Q: The target is a HEAT repeat domain-containing protein from Actinomycetes.

Target sequence: MELIFSLMRMPGVGRAAEPDEVLRHFGDSDGKALGVRLLRQSFESRERREVEAAVVVCFSFGISDDHIEPLLRLFYEDWHVKHEDVVTLLGRLKTNLAVDALYLATEWVPDYLDYDESRALATKAIWGLGEIAGPEAEQALTRALDSDCEIVREGAQAQLERRRRK

Starting minibinder sequence: MKEKEIKEIKKILDEVMEDKDYEKNIKKYALKIAELMKKFGDADAVIHEINELNPGVDWVKDLLKMAKKLYKKLKKQ

Folding the sequences together gives this model.
């Protein structure tokens, strides 16, 4: 567990653990598969620190469509504190399967994020929706134009404009 | 973002990663980022790019929060 957190890049450290060291430690040859396994294990254990480690592995080794289901499961859980990272990972997958979760993230404020007046969870979700091709993400952004939150409305409008310029 | 713009952001982040006294210098880096937000005319794009380059780390939140506050002051002149 502690070796995984050494993958995080920190100012002034100069050296982080190498990804290959982590793979050797866990006996895995595939870092993406390790990420899927850790996400699933964290859901079963319901341990916050396991979710934290799983997302670090996902960011470090990359993700694939195999990550969609376990990321979506964790997104809807309220006992961990990594929703912003889960939303970021779902956005990187650019999958229409994440549209409903990303839209919910524009409205839902987990208790541990209640302090965040800038609504970073919602703005990350809106950016993710903006990068998913097709009408489903477009419709979700259009719905967000009617949000009670000005940050959400403005972010949704900016993404709709950004999509049309592309 | 344009590749040239991403390169300017990476240059600041490289300085951050080499600075053993980062916590004492956070305002300096936040100001540099705020100036890029003004230069590029799109603070949200800069924030998104920095988050993409440094995923899953908490130190980025404090940096970007300070940069956004400084950016608002720079817009007022």
């Amino acid at each position: 567990m502690e070796l995984i957190f050494s993958l995080m890049r920190m100012p002034g450290v100069g050296r982080a653990a190498e990804p290959d060291e982590v793979l050797r430690h866990f006996g895995d040859s595939d870092g993406k598969a390790l990420g899927v396994r850790l996400l699933r294990q964290s859901f079963e254990s319901r341990e916050r620190r396991e979710v934290e480690a799983a997302v670090v592995v996902c960011f470090s080794f990359g993700i694939s469509d195999d990550h969609i289901e376990p990321l979506l499961r964790l997104f809807y859980e309220d006992w961990h504190v990594k929703h912003e990272d889960v939303v970021t990972l779902l956005g990187r997958l650019k999958t229409n399967l994440a549209v409903d979760a990303l839209y919910l993230a524009t409205e839902w404020v987990p208790d541990y994020l209640d302090y965040d007046e800038s609504r970073a969870l919602a703005t990350k979700a809106i950016w993710g929706l903006g990068e998913i091709a097709g009408p489903e993400a477009e419709q979700a952004l259009t719905r967000a134009l009617d949000s009670d939150c000005e940050i959400v409305r403005e972010g949704a409008q900016a993404q709709l404009e950004r999509r049309r310029r592309k | 973002m344009k590749e040239k713009e991403i390169k300017e952001i990476k240059k600041i982040l490289d300085e951050v990663m080499e600075d053993k006294d980062y916590e004492k210098n956070i305002k300096k880096y936040a100001l540099k980022i705020a100036e890029l937000m003004k230069k590029f005319g799109d603070a949200d794009a800069v924030i998104h790019e920095i988050n993409e380059l440094n995923p899953g780390v908490d130190w980025v939140k404090d940096l970007l929060k300070m940069a956004k506050k400084l950016y608002k002051k720079l817009k007022k002149q």

All structures and binding changes discussed here are a computational model's predictions, not observations.

The best design so far serves as the template, beginning with this minibinder. What does swapping its His48 to Asp do to complex formation?

A: Complex formation is predicted to be strongly disfavoured. His48, in helix 3, hydrogen-bonds to the target's Trp127 and packs against it. With Asp, no reliable binding pose emerges. A short, charged side chain probably cannot replace a ring against tryptophan. The template stays.

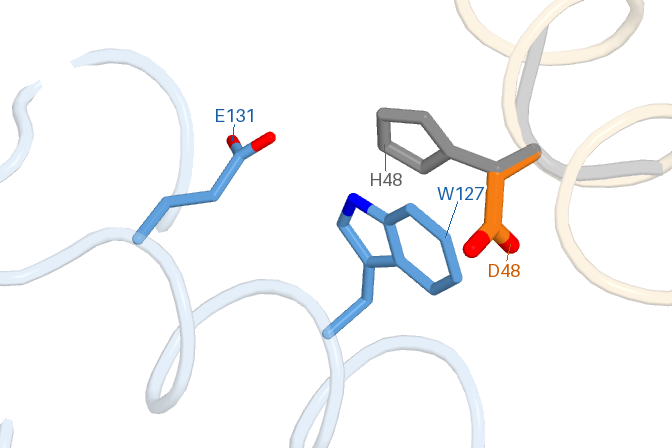
His48 to Asp, laid onto the earlier pose near target Trp127 and Glu131, with the old side chain gray, the new one orange and target residues blue. Dashes in these pictures mark polar contacts in a single prediction; the discussion ignores those that don't recur across predictions.

Q: Are His48 to Tyr and Pro55 to Arg together expected to increase affinity?

A: No, a large decrease is expected. The binder's placement becomes uncertain, whereas the template has His48 on target Trp127 and the loop residue Pro55 on target Phe59. Tyrosine may be too bulky, or arginine ill suited to a nonpolar contact, but their effects cannot be separated. Neither is kept.

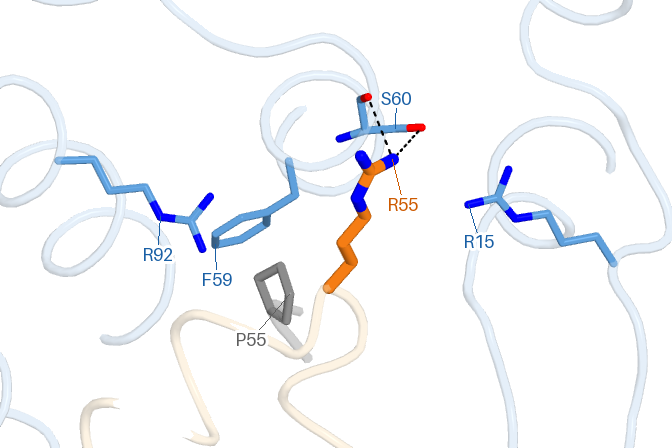
Pro55 to Arg, with target Arg15, Phe59, Ser60 and Arg92.

Q: Is His48 to Asp with Val57 to Pro likely to harm binding?

A: Yes, it is predicted to be very harmful. The template's loop residue Val57 rests against target Met8, but this design finds no convincing pose. Asp48 does that by itself, so the proline's effect remains unknown. Both swaps are dropped.

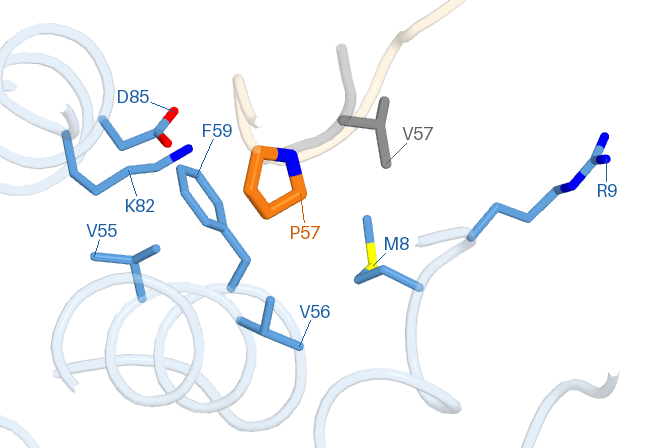
Val57 to Pro, with target residues including Met8, Arg9 and Phe59.

Q: In short, what is the expected effect of Tyr22 to Thr with Glu52 to Arg?

A: They are expected to diminish binding greatly. Thr22, in helix 2, still touches target Pro11. Position 52, in helix 3, keeps its backbone hydrogen bond to target Arg92 but loses the salt bridge, and the two positive charges plausibly repel. Binder Lys20 also leaves target Gly12, and binder Trp59 loses its hydrogen bond to the backbone of target Arg9. The template is unchanged.

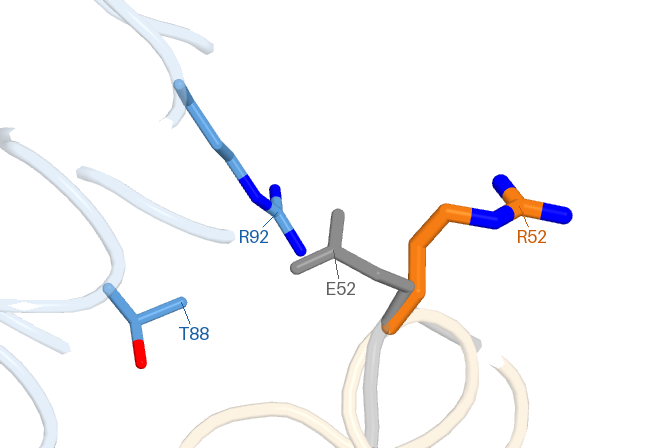
Glu52 to Arg, with target Thr88 and Arg92.

Q: How does Glu18 to Ala affect complex formation?

A: It is predicted to leave complex formation about the same. Either residue at this helix 1 position only grazes target Gly12, so there seems little to lose. Glu18 remains.

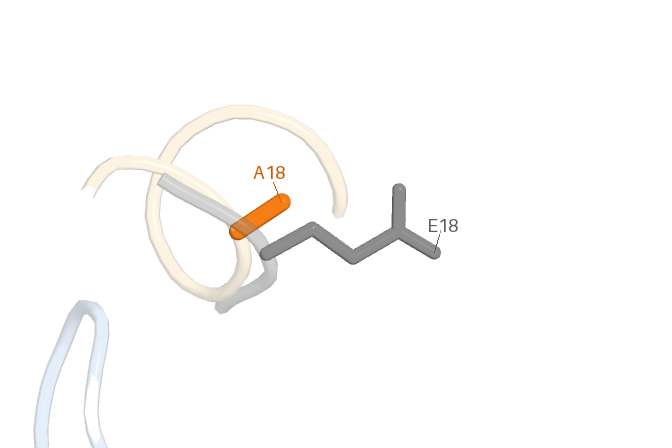
Glu18 to Ala, with no target residue near enough to draw.

Q: Should Tyr22 to Asn increase affinity?

A: No, essentially no change is expected, and Tyr22 stays. Asparagine also lies against target Pro11, and binder Glu18 gains a salt bridge to target Arg9. The binder's Lys20 contact and Trp59 hydrogen bond vanish, as they do in the Thr22 design. Their loss is tolerated here, which points toward Arg52 in that earlier decline without proving it.

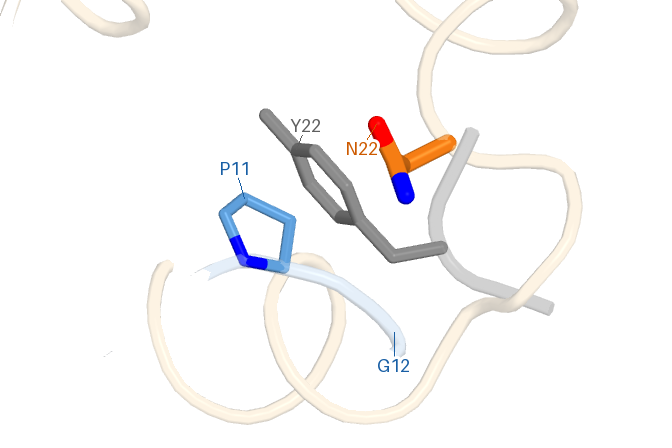
Tyr22 to Asn, with target Pro11 and Gly12.

Q: Are Asp42 to Ser and Lys61 to Leu likely to be harmful?

A: Yes, severe harm to binding is predicted. The loop residue Asp42 loses its salt bridge to target Arg162. Lys61, in helix 4, loses its bridge to target Glu84, and leucine merely brushes target Lys124. New contacts elsewhere, including binder Asp58 with target Lys82, apparently cannot compensate. Either swap could be responsible, and neither is kept.

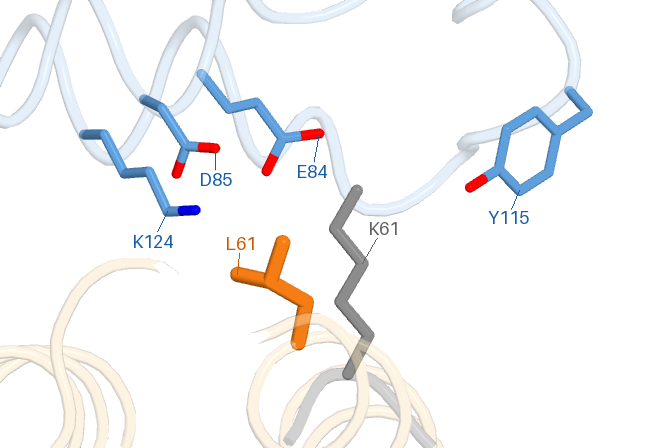
Lys61 to Leu, with target Glu84, Asp85, Tyr115 and Lys124.

Q: What effect is expected from Asn54 to Tyr?

A: It is expected to enhance binding. Asn54, in a loop, has no lasting contact, while tyrosine packs against target Arg9. Binder Leu53 also gains a backbone hydrogen bond to that arginine. A broad aromatic ring probably suits arginine's long chain and flat, charged tip. This design becomes the template.

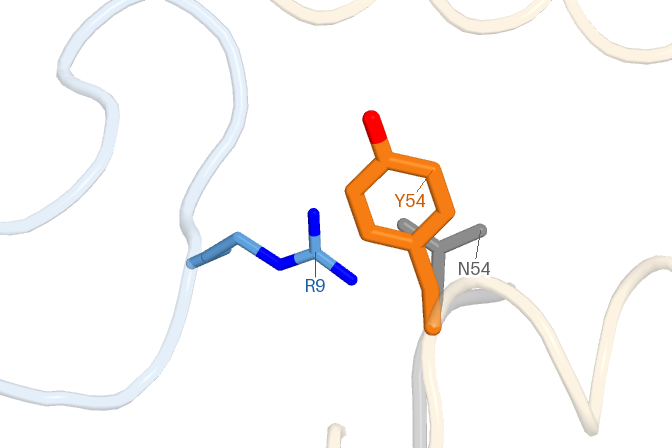
Asn54 to Tyr, with target Arg9.

Q: What do Asp42 to Ile and Asn51 to Leu do to complex formation?

A: Complex formation is predicted to be disfavoured. Leu51, in helix 3, packs against target Lys124, which asparagine hardly reaches, but Ile42 gives up the bridge to target Arg162. Binder Lys61 loses its bridge to target Glu84 and sits near the like-charged target Lys82. Backbone hydrogen bonds from binder Glu52 and Leu53 also go. These losses may outweigh the added packing, and the template stays.

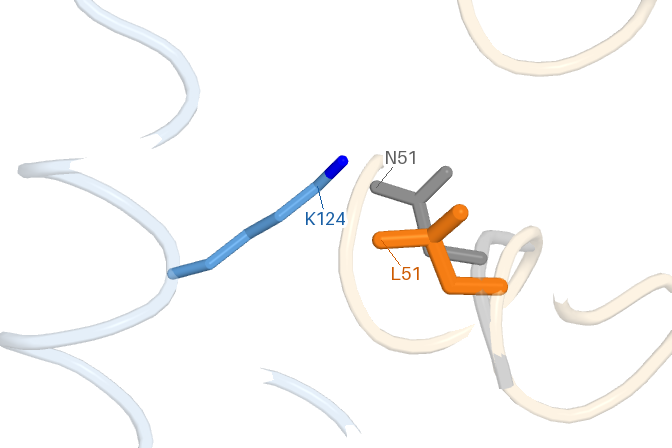
Asn51 to Leu, with target Lys124.

Q: Are Val16 to Ile and Lys72 to Arg expected to raise affinity?

A: Yes, an increase is expected. Ile16, in helix 1, keeps valine's contact with target Pro11. In helix 4, Lys72 has no stable partner, whereas arginine forms salt bridges with target Glu150 and Glu154 and packs against target Ile151. Its branched, charged tip suits neighbouring acids, making it a plausible contributor, though neither swap is tested alone. Both enter the template.

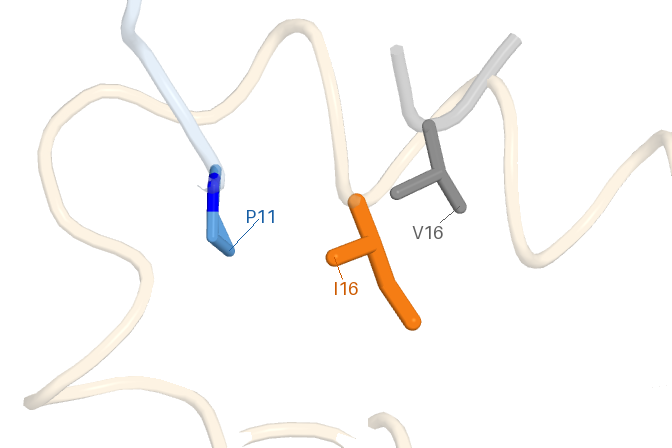
Val16 to Ile, with target Pro11.

Q: Is Ala43 to Pro with Lys69 to Pro likely to hurt binding?

A: No, the pair is predicted to help. Position 43 has no steady target contact either way, but it begins helix 3, where proline often fits. In helix 4, position 69 trades a salt bridge with target Glu117 for packing on target Ser118, and binder Lys65 gains packing on target Tyr115. Proline usually strains a helix's interior, and these contacts do not clearly explain the gain. Both swaps are carried forward.

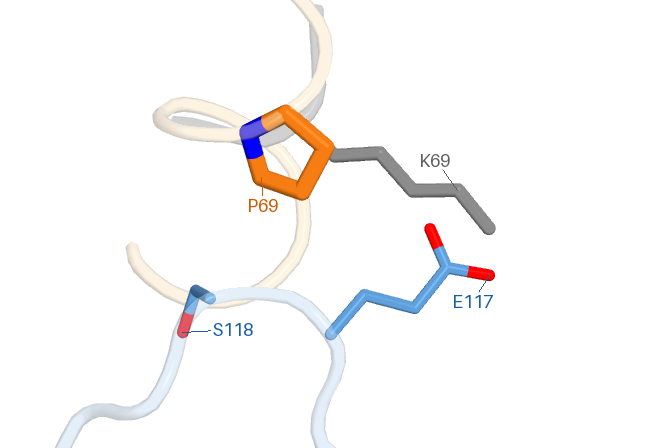
Lys69 to Pro, with target Glu117 and Ser118.

Q: Briefly, what should Asp42 to Glu do?

A: It is expected to have no real effect on binding. Glutamate keeps the charge but loses the bridge to target Arg162, so that bridge looks dispensable in this template. The declines with Ser42 and Ile42 may therefore reflect their partner swaps or the lost charge. Asp42 stays.

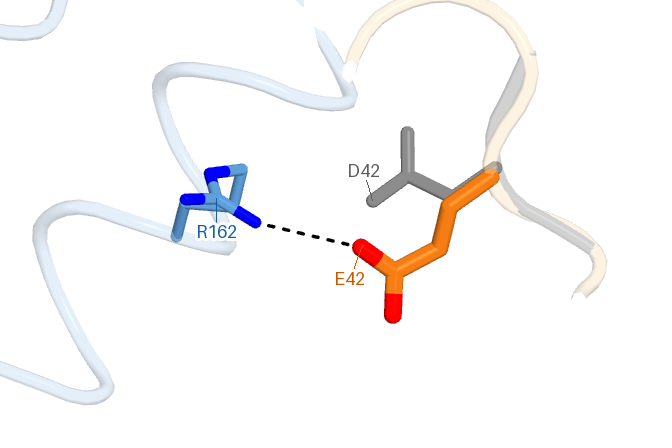
Asp42 to Glu, with target Arg162.

Q: What is the outcome of Glu52 to Leu for complex formation?

A: Complex formation is predicted to be largely unaffected. The salt bridge with target Arg92 gives way to a glancing contact. This suggests that any harm from Arg52 comes from adding positive charge rather than removing the acid. Glu52 is retained.

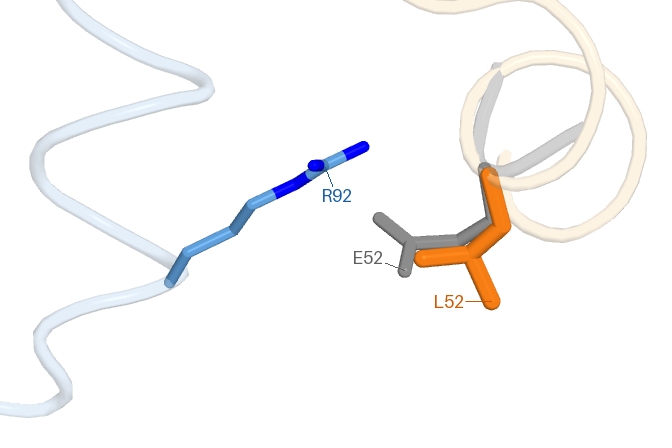
Glu52 to Leu, with target Arg92.

Q: Would Asp19 to Glu with Ile47 to Leu increase affinity?

A: No, little change is expected. Before and after, loop position 19 only skims target Pro11 and Gly12, and position 47 in helix 3 scarcely meets target Thr123. Both are conservative swaps at marginal contacts, and neither is adopted.

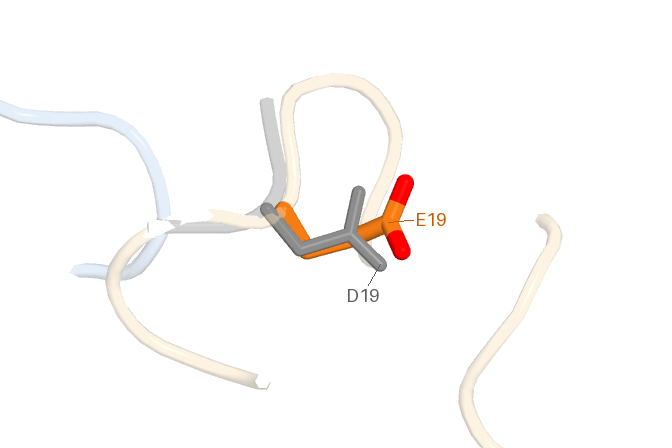
Asp19 to Glu, with no target residue close enough to show.

Q: Is Tyr54 to His likely to harm binding?

A: No, it is predicted to be about neutral, although histidine loses the packing on target Arg9. That contact may thus be only part of tyrosine's earlier benefit, or matter less in this template. Tyr54 stays.

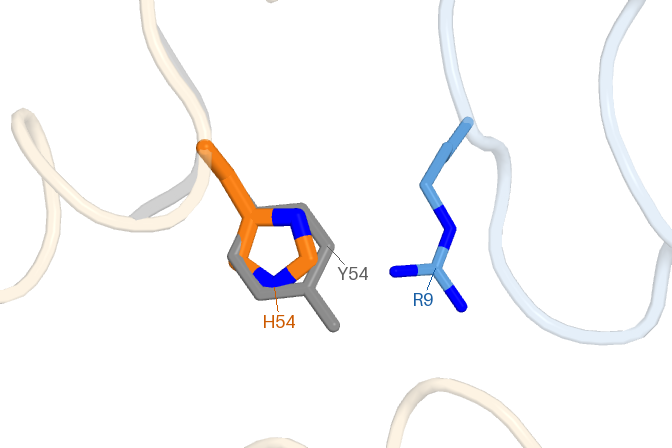
Tyr54 to His, with target Arg9.

Q: Which design is best overall?

A: The current template, which carries Val16 to Ile, Ala43 to Pro, Asn54 to Tyr, Lys69 to Pro and Lys72 to Arg. It is predicted to bind far better than the starting design, with a confidently modelled interface.

Final sequence: MKEKEIKEIKKILDEIMEDKDYEKNIKKYALKIAELMKKFGDPDAVIHEINELYPGVDWVKDLLKMAKPLYRKLKKQ

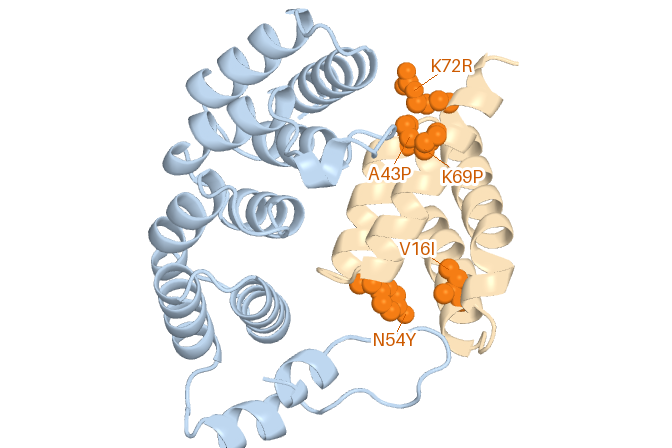
The final complex, with the target pale blue, the binder pale orange and side chains that differ from the start as orange spheres.

Q: What does this target want from a binder?

A: The predictions favour histidine at binder position 48 against target Trp127. They also favour nonpolar and aromatic cover for the target loop from Met8 to Gly12, supplied by binder Ile16, Met17, Tyr22, Val57 and Trp59, with Pro55 on target Phe59. Tyr54, against target Arg9, is the only swap that helps alone, although histidine there later does about as well.

Along helix 4, they favour positive side chains facing the target's acids: Lys61 by Asp85, Lys65 by Glu84, and Arg72 by Glu150 and Glu154. Arg72, Ile16 and the two new prolines are supported only as pairs.

The clearest thing to avoid is aspartate at binder position 48. Arginine at 52, facing target Arg92, and loss of the lysine at 61 are also suspect, though neither is isolated. The binder's salt bridges from positions 42 and 52 each appear expendable, and positions 18, 19, 22 and 47 can tolerate change.